# Substitutions in a nanobody against a crystallin domain protein

The target is a bacterial beta/gamma crystallin 'Greek key' domain-containing protein.

Target sequence: MRRIIYLLLVVAMMTTTITPASASNVHVVGGGNGTCTYDGYHDYFSDVVFASTQVNSGPCSTVKVEAKIKVNGSWTIRSWYGYSGYVERSWGYDDFNWTRHTVWGGPSPAVWKIY

Starting nanobody, numbered sequentially along the chain: EVQLLESGGGLVQAGDSLRLSCAASGRTSGIRTVGWFRQAPGKEREFVAAINLNFDRTYYADSVKGRFTISRDNAKNTVYLQMNSLKPEDTAIYYCAARNLPYGGKIDSPEEYDYWGQGTQVTVSS

A model of the two together, with the target as the first chain:
């Protein structure tokens, strides 16, 4: 299952996404917004999530990474911007749901979640 | 299509050091994470350490922090586990595992890993 995601990473230079399962799955938008190609990523271990949003090709520069996390008993969304086609961030949490990734610079923003 | 081969296991005394190697072959360009797991007789497989190859981020189980170090050699497609200050409770079969996931996930969950080596025995005598 998750194997096809790395094949998509390798193929992202040549093709748009070959999407596996839906929201229960990590989704990489390996295609583009007509202008750029990009990837979202997260991993988590113990009580910390690490996430990134990266432009792989094209002139897009503004990106965002967000995490839906529980902190001090309340769910919240934390975010961080990058302006050179890349952003990464780690957040500590009591519980974790998803990361959300945004790339600007095409006809419309690309926005997607990874669960 | 990805094969992992562990080596470097053996019999050592408590306090000794040992270095395990995990050599990857086949279609390795999509591998993002390599992890080490271990299983002692009568116990469940447990997480030891992992490295994210794209970000050089490392992760360690609490029981090995400060004693074990995971590292990589990109030219050889090999990940190493340097094990210092070995204890009898480190006795186990050590498995290398790889995850071919562009999105990531829970680093210490064996079910998140796509490829597994055959294991190498490490025995630490008192």
């Amino acid at each position: 299952m998750r194997r096809i995601i790395y094949l998509l990473l390798v193929v992202a230079m040549m093709t748009t996404t070959i999407t596996p399962a839906s929201a229960s799955n990590v989704h990489v938008v390996g295609g583009g917004n007509g202008t750029c190609t990009y990837d979202g990523y997260h991993d988590y271990f113990s009580d910390v999530v690490f996430a990134s949003t990266q432009v792989n090709s094209g002139p897009c520069s503004t990106v965002k990474v967000e995490a839906k996390i529980k902190v001090n008993g309340s769910w919240t969304i934390r975010s961080w911007y990058g302006y050179s086609g890349y952003v990464e961030r780690s957040w500590g949490y009591d519980d974790f749901n998803w990361t959300r990734h945004t790339v600007w610079g095409g006809p419309s923003p690309a926005v997607w979640k990874i669960y | 299509e990805v094969q992992l081969l562990e080596s470097g296991g053996g019999l050592v005394q408590a306090g000794d050091s040992l270095r395990l190697s995990c050599a990857a072959s086949g279609r390795t360009s999509g591998i993002r994470t390599v992890g080490w797991f271990r299983q002692a007789p009568g116990k469940e497989r447990e997480f030891v350490a992992a490295i994210n190859l794209n970000f050089d981020r490392t992760y360690y189980a609490d029981s090995v922090k400060g004693r074990f170090t995971i590292s990589r050699d990109n030219a050889k497609n090999t990940v190493y586990l340097q094990m210092n200050s070995l204890k009898p409770e480190d006795t186990a079969i050590y498995y290398c595992a790889a995850r071919n996931l562009p999105y990531g996930g829970k680093i210490d969950s064996p079910e998140e890993y796509d490829y597994w080596g055959q294991g190498t025995q490490v025995t630490v005598s008192s």

All structures and outcomes here are computed predictions, so experiments could tell a different story.

## Candidate 1

Binder Leu101 has no steady contact with the target. In which direction does changing leucine 101 to asparagine move binding?

Result: Upward; predicted binding improves, and this candidate becomes the template, the best design so far and the base for further substitutions. Asn101 only grazes target Tyr41. Binder Arg57 and Arg99 gain hydrogen bonds to target Ser90 and Tyr41, respectively, while binder Tyr59 loses its bond to target Asp43. The benefit may be indirect, through how the CDR3 loop settles.

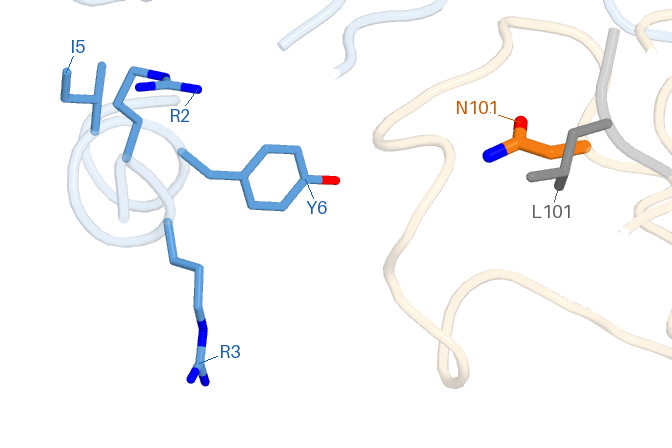
Leucine 101 (gray) to asparagine (orange), with target Arg2, Arg3, Ile5 and Tyr6 in blue. Only one of the repeated predictions is pictured each time, with dashes for its possible hydrogen bonds; some don't hold up in repeat predictions, and the text doesn't count them.

## Candidate 2

Binder Arg32 forms a salt bridge with target Asp39 and rests on Tyr41; binder Arg57 lies against target Phe50 and hydrogen-bonds to Ser90. Does changing arginine 32 to serine and arginine 57 to aspartate strengthen, weaken or preserve binding?

Result: It weakens binding greatly, by this prediction, and the template stands. No reliable binding arrangement emerges. The shorter side chains probably cannot reach the arginines' partners, though their separate effects are unknown.

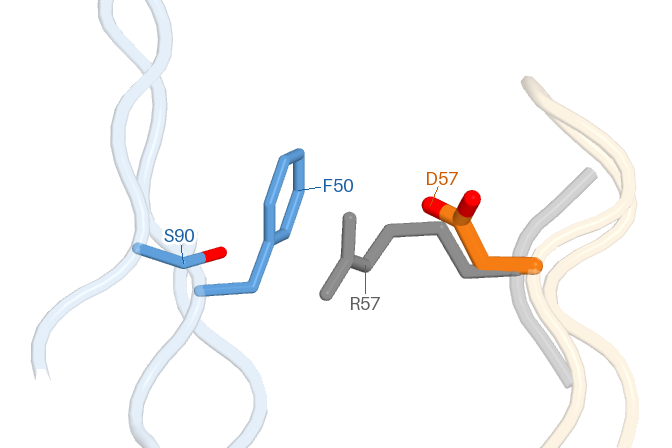
Arginine 57 to aspartate, overlaid on the template's pose, with target Phe50 and Ser90.

## Candidate 3

In CDR3, binder Arg99 hydrogen-bonds to target Tyr41 and forms a salt bridge with Asp43. Might changing arginine 99 to isoleucine give poorer binding?

Result: Yes, poorer binding is expected, so Arg99 stays. Ile99 makes no lasting contact, the nanobody shifts, and its Ile107 leaves target Phe45, although its Tyr59 regains a hydrogen bond to target Asp43. The likely cause is that a hydrocarbon side chain supplies neither charge nor hydrogen bonds.

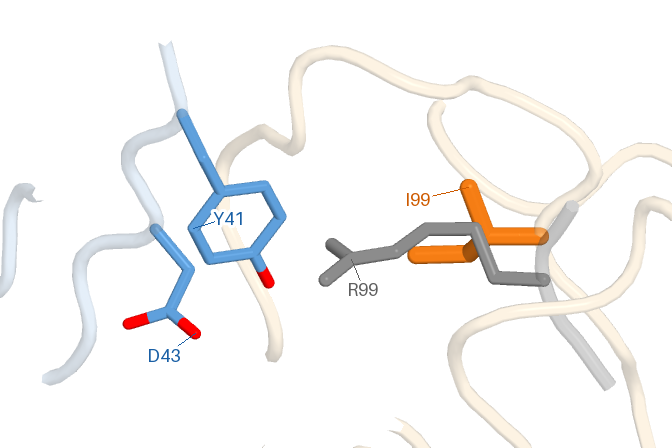
Arginine 99 to isoleucine, with target Tyr41 and Asp43.

## Candidate 4

Binder Arg57 contacts target Phe50 and Ser90, while binder Gly105 hydrogen-bonds backbone to backbone with target His42 and Tyr44. Is changing arginine 57 to leucine and glycine 105 to tyrosine a downgrade from the template?

Result: Yes, a large predicted downgrade, and neither substitution is kept. The nanobody cannot be placed with confidence. Tyrosine may crowd the paired backbones, and leucine cannot replace arginine's hydrogen bond; either could be responsible.

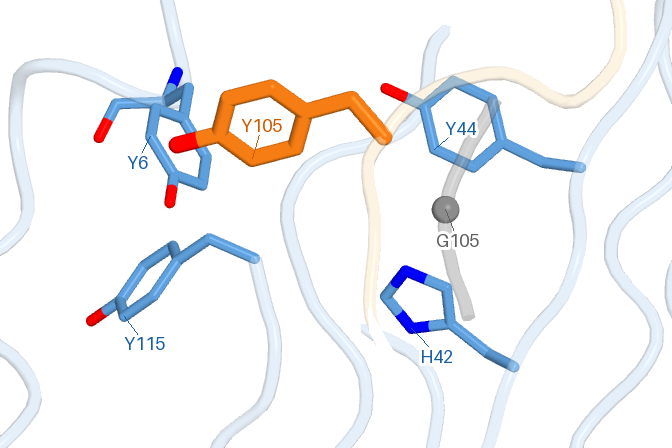
Glycine 105 to tyrosine, overlaid on the template's pose, with target Tyr6, His42, Tyr44 and Tyr115.

## Candidate 5

Binder Ile107, in CDR3, sits against target Asp43 and Phe45 and pairs with the backbone of Tyr44. Does changing isoleucine 107 to lysine make a weaker or stronger partner?

Result: Much weaker, the prediction suggests, so Ile107 remains. Lys107 keeps those contacts and adds a salt bridge to target Asp43. However, the nanobody moves: its Arg99 loses target Tyr41 and Asp43, its Tyr103 unpairs from target His42, and its Asp62 nears the like-charged target Asp47. Lysine may displace Arg99 by competing for the same carboxylate.

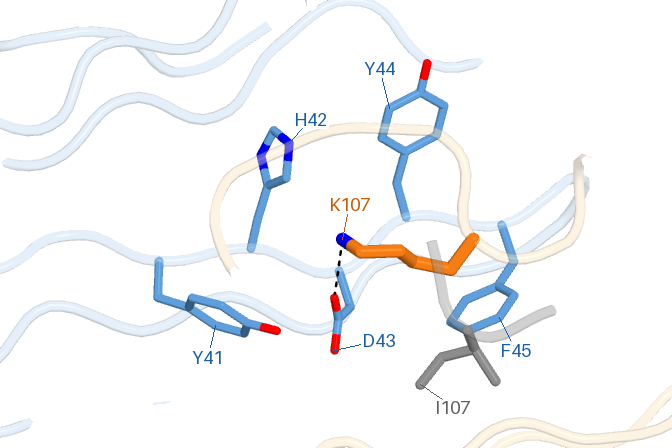
Isoleucine 107 to lysine, with target Tyr41 through Phe45.

## Candidate 6

Binder Tyr59 leans on target Phe45; binder Tyr103 touches target Ile114 and pairs with the backbone of His42. Which way does binding move on changing tyrosine 59 to aspartate and tyrosine 103 to glycine?

Result: Sharply downward in the prediction, leaving the template unchanged. No dependable pose is found. Removing rings from both CDR2 and CDR3 probably sacrifices too much nonpolar contact.

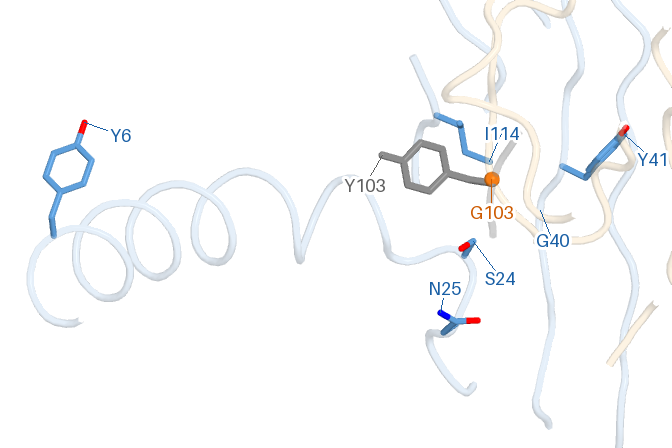
Tyrosine 103 to glycine, with target Ser24, Asn25, Tyr41 and Ile114.

## Candidate 7

Binder Arg57 reaches from CDR2 to target Phe50 and Ser90. What is your best estimate: does changing arginine 57 to tryptophan strengthen, weaken or preserve binding?

Result: It weakens binding, by this estimate, and Arg57 is retained. Trp57 touches target Tyr41, Asp43, Phe50, Ala51 and Ser52 and hydrogen-bonds to Glu88. The pose changes, bringing binder Tyr59 onto target Asp43 and Phe50 but taking binder Phe55 off Phe50. The broader contact apparently does not repay this rearrangement and the lost bond to target Ser90.

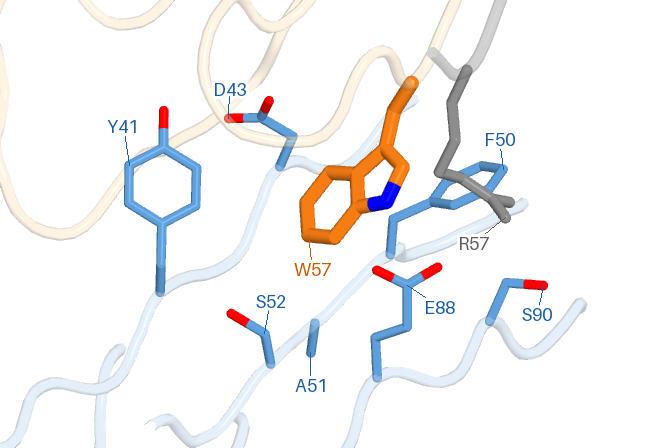
Arginine 57 to tryptophan, with target Tyr41, Asp43, Phe50, Glu88 and Ser90.

## Candidate 8

Binder Asn101 grazes target Tyr41, and binder Gly104 skims target Tyr41, His42 and Asp43. Might changing asparagine 101 to phenylalanine and glycine 104 to histidine give poorer binding?

Result: Yes, far poorer binding is expected, and both substitutions are dropped. The complex has no trustworthy geometry. One or both rings may be too bulky here; light contact need not mean spare room.

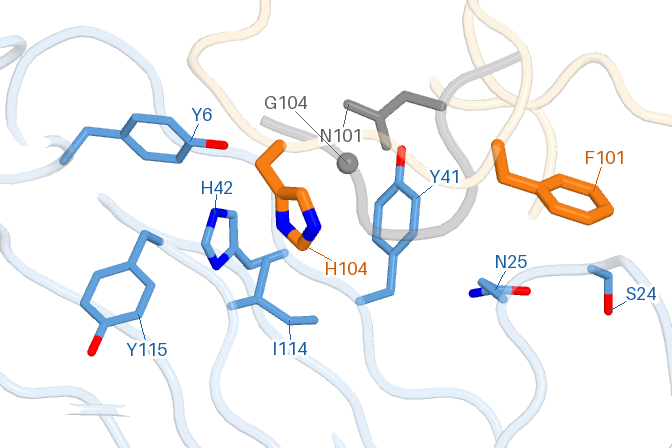
Asparagine 101 to phenylalanine and glycine 104 to histidine, overlaid on the template's pose, with target Tyr41, His42 and Ile114.

## Candidate 9

In CDR2, binder Tyr59 rests against target Phe45. Should changing tyrosine 59 to threonine be considered a downgrade?

Result: Yes, a severe one as modelled, so Tyr59 stays. Thr59 still touches target Phe45, but the nanobody shifts. Its Arg57 and Arg99 lose their hydrogen bonds to target Ser90 and Tyr41, and its Ile107 leaves Phe45. The large ring may hold the spacing these other contacts need.

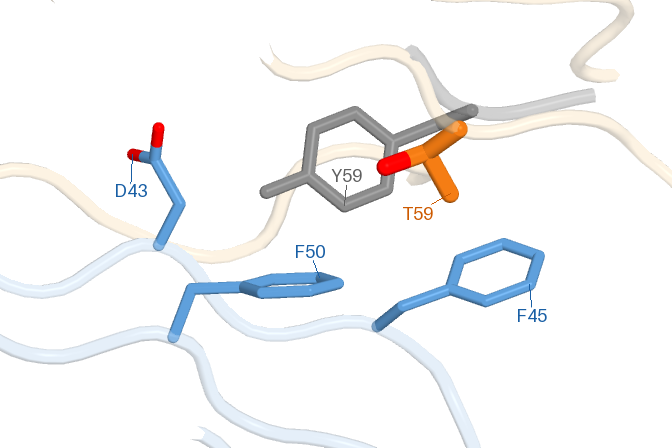
Tyrosine 59 to threonine, with target Asp43, Phe45 and Phe50.

## Candidate 10

Binder Gly105 pairs with the target strand's backbone at His42 and Tyr44. Does changing glycine 105 to asparagine make a weaker or stronger partner?

Result: A far weaker one is predicted, and the template keeps glycine. Asn105 preserves the backbone bonds, but the pose moves and binder Arg99 loses its links to target Tyr41 and Asp43. Fitting a side chain here probably forces the loop to sit differently.

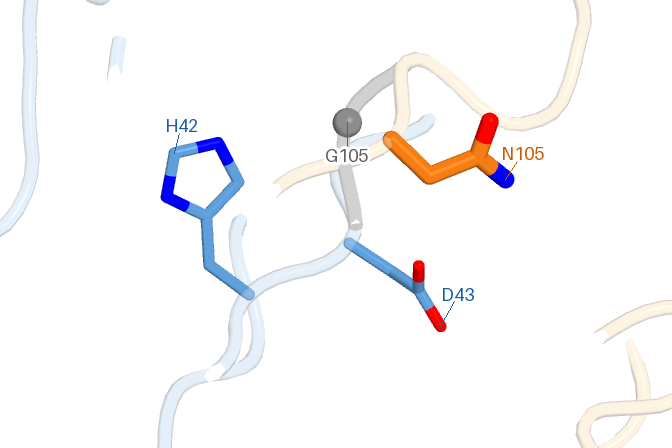
Glycine 105 to asparagine, with the template overlaid on the new pose beside target His42 and Asp43.

## Candidate 11

Binder Asp108, in CDR3, lies against target Phe45. In which direction, if any, does changing aspartate 108 to threonine move binding?

Result: Downward; computed binding deteriorates greatly, so Asp108 remains. The nanobody shifts, yet Thr108 still touches target Phe45. The contacts do not explain this loss.

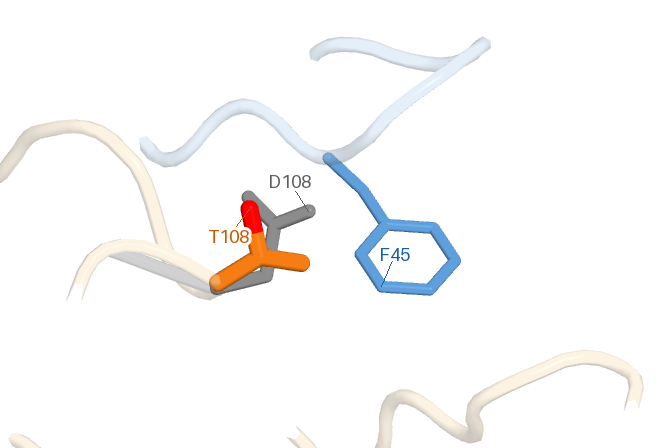
Aspartate 108 to threonine, with the template overlaid on the new pose beside target Phe45.

## Candidate 12

Binder Arg57 engages target Phe50 and Ser90, and binder Gly104 brushes target Tyr41 through Asp43. Would changing arginine 57 to serine and glycine 104 to tyrosine strengthen, weaken or preserve binding?

Result: It weakens binding severely, by this estimate, and the template stands. No convincing placement emerges. Serine may be too short to replace arginine, and tyrosine may crowd the target strand, but this pair cannot separate those effects.

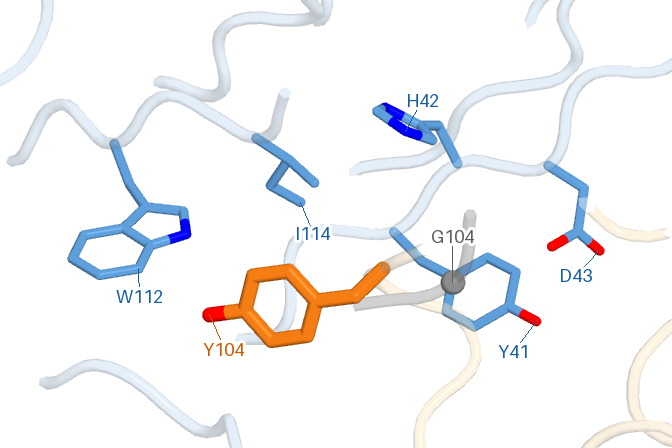
Glycine 104 to tyrosine, overlaid on the template's pose, with target Tyr41 through Asp43, Trp112 and Ile114.

## Candidate 13

Binder Asn52 hydrogen-bonds to target Tyr41 and Asp43, while binder Arg57 meets target Phe50 and Ser90. Might changing asparagine 52 to phenylalanine and arginine 57 to phenylalanine give poorer binding?

Result: Yes, much poorer binding is expected, and neither is adopted. The nanobody's position is left uncertain. Although this target surface is rich in aromatics, phenylalanine side chains cannot make the original hydrogen bonds, which plausibly contributes.

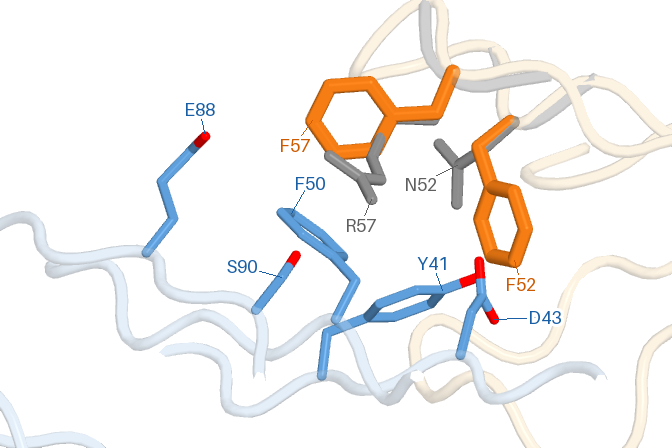
Asparagine 52 and arginine 57 to phenylalanine, overlaid on the template's pose, with target Tyr41, Asp43, Phe50 and Ser90.

## Candidate 14

Binder Asn54, in CDR2, and Asp114, in CDR3, make no lasting target contact. Should changing asparagine 54 to glutamine and aspartate 114 to serine be considered a downgrade?

Result: No, it is a predicted upgrade, and both join Asn101 in the template. Binder Gln54 lightly touches the target's Tyr41 and Gln54, binder Ser114 still has no steady contact, and the backbone of binder Gly105 gains a hydrogen bond to target Asp43. Glutamine's longer reach or the removal of a negative charge may help, but neither can be credited alone.

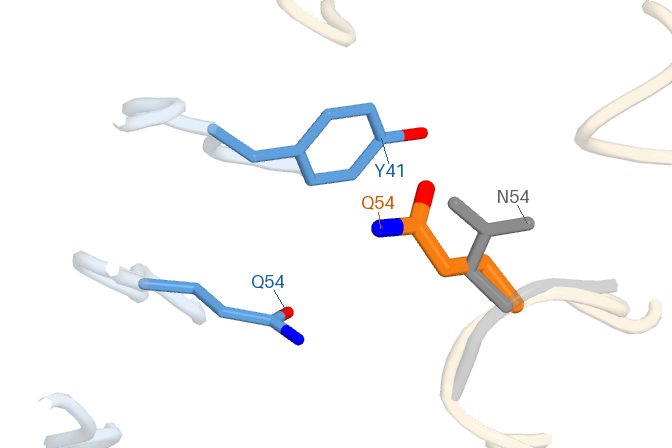
Asparagine 54 to glutamine, with the target's Tyr41 and Gln54.

## Candidate 15

In the new template, binder Arg57 still covers target Phe50 and hydrogen-bonds to Ser90. Does changing arginine 57 to glycine make a weaker or stronger partner?

Result: Far weaker, as modelled, so Arg57 stays. Gly57 scarcely reaches target Phe50. Binder Asn52 and Gly105 lose hydrogen bonds to target Tyr41 and Asp43, respectively, and binder Phe55 leaves target Tyr86. New contacts from binder Arg32 to target Tyr41 and binder Thr33 to target Asp43 do not compensate. Arginine probably supports its neighbours as well as making contacts itself.

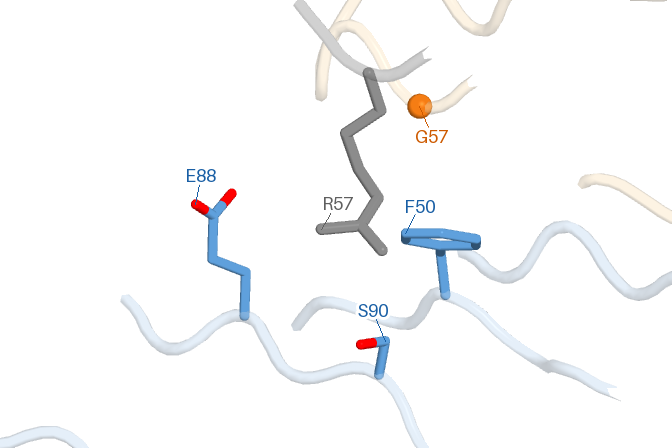
Arginine 57 to glycine, with target Phe50, Glu88 and Ser90.

## Candidate 16

Binder Arg57 contacts target Phe50 and Ser90, and binder Tyr59 contacts target Phe45. Which way does binding move on changing arginine 57 to glycine and tyrosine 59 to alanine?

Result: Steeply downward in the prediction; the template is unchanged. Gly57 only brushes target Phe50, while Ala59 still meets Phe45. Binder Arg32 and Thr33 gain contacts, but binder Asn52 loses its bond to target Tyr41, and binder Phe55 leaves target Tyr41 and Tyr86. Glycine alone causes a large predicted loss, so alanine's share is unclear.

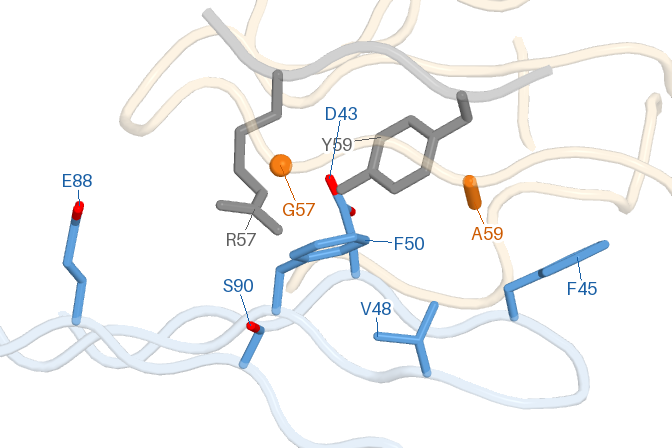
Arginine 57 to glycine and tyrosine 59 to alanine, with target Asp43, Phe45, Phe50 and Ser90.

## Candidate 17

Binder Thr33, in CDR1, skims target Tyr41 and Asp43; binder Arg57 engages target Phe50 and Ser90. Does changing threonine 33 to serine and arginine 57 to glutamate strengthen, weaken or preserve binding?

Result: It weakens binding greatly, by this estimate, and neither is kept. Ser33 retains the light contacts, but Glu57 merely grazes target Arg3 in an altered pose, and binder Ile107 leaves target Asp43. Lost arginine contacts, perhaps with repulsion from target Glu88, are a plausible cause, although serine may contribute.

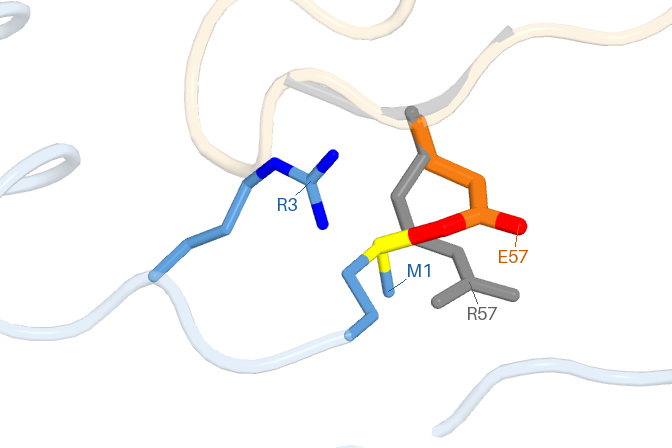
Arginine 57 to glutamate, with the template overlaid on the new pose beside target Met1 and Arg3.

## Candidate 18

Binder Tyr59 sits against target Phe45. Might changing tyrosine 59 to valine give poorer binding?

Result: Yes, far poorer binding is expected, so Tyr59 remains. Val59 has no steady hold on the target. Together with the threonine result, this suggests that a small side chain, polar or not, cannot stand in for the ring.

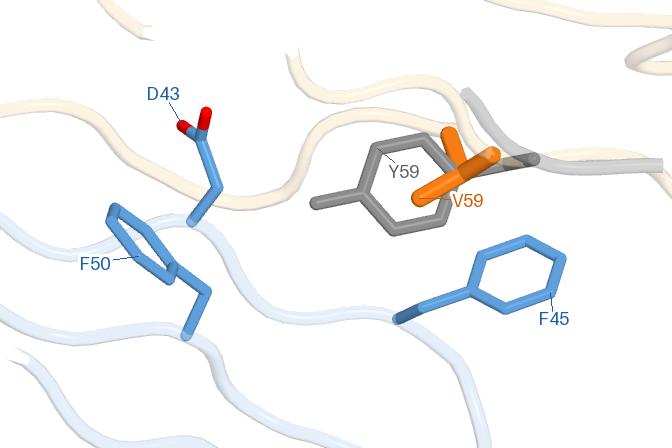
Tyrosine 59 to valine, with target Asp43, Phe45 and Phe50.

## What the target wants from a binder

The best design is candidate 14, carrying leucine 101 to asparagine, asparagine 54 to glutamine and aspartate 114 to serine. It is predicted to bind far better than the starting nanobody, with moderate confidence in the modelled interface.

Final sequence: EVQLLESGGGLVQAGDSLRLSCAASGRTSGIRTVGWFRQAPGKEREFVAAINLQFDRTYYADSVKGRFTISRDNAKNTVYLQMNSLKPEDTAIYYCAARNNPYGGKIDSPEEYSYWGQGTQVTVSS

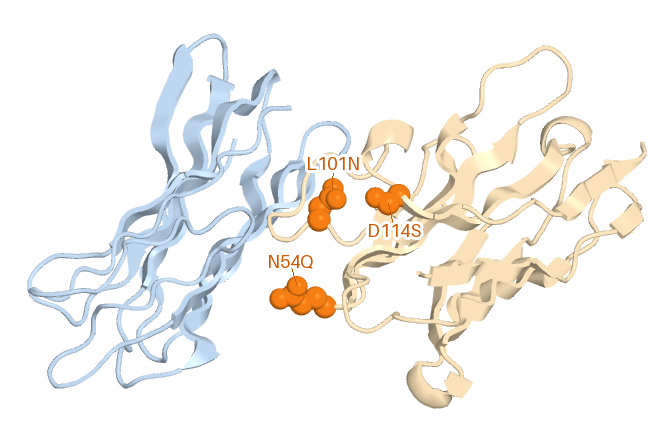
The final complex, with the target pale blue, the binder pale orange and side chains that differ from the start as orange spheres.

The predictions favor a CDR3 whose backbone, at Tyr103, Gly105 and Ile107, pairs with target His42 and Tyr44. In that loop they prefer glycine at 105, nonpolar isoleucine at 107 and aspartate at 108. Target Tyr41 and Asp43 take polar partners in binder Arg99 and Asn52, although Asn52, like Tyr103, is only tested alongside another substitution.

They also favor covering the target's aromatic rings. Binder Phe47, Tyr59, Ile107 and Asp108 surround target Phe45, with a large ring preferred at 59. Binder Arg57 offers both length against target Phe50 and a hydrogen bond to Ser90. Binder Phe55 spans target Tyr41, Phe50, Ser52 and Tyr86, and binder Lys106 lies on target Tyr44, though alternatives at 47, 55 and 106 are untested.

The predictions argue against replacing the binder's Arg57 or Arg99, shrinking its Tyr59, placing a positive charge at 107, or adding bulk at 105 and possibly 104. Their gains come from modest polar substitutions at positions with little or no target contact, which leave the central interface in place.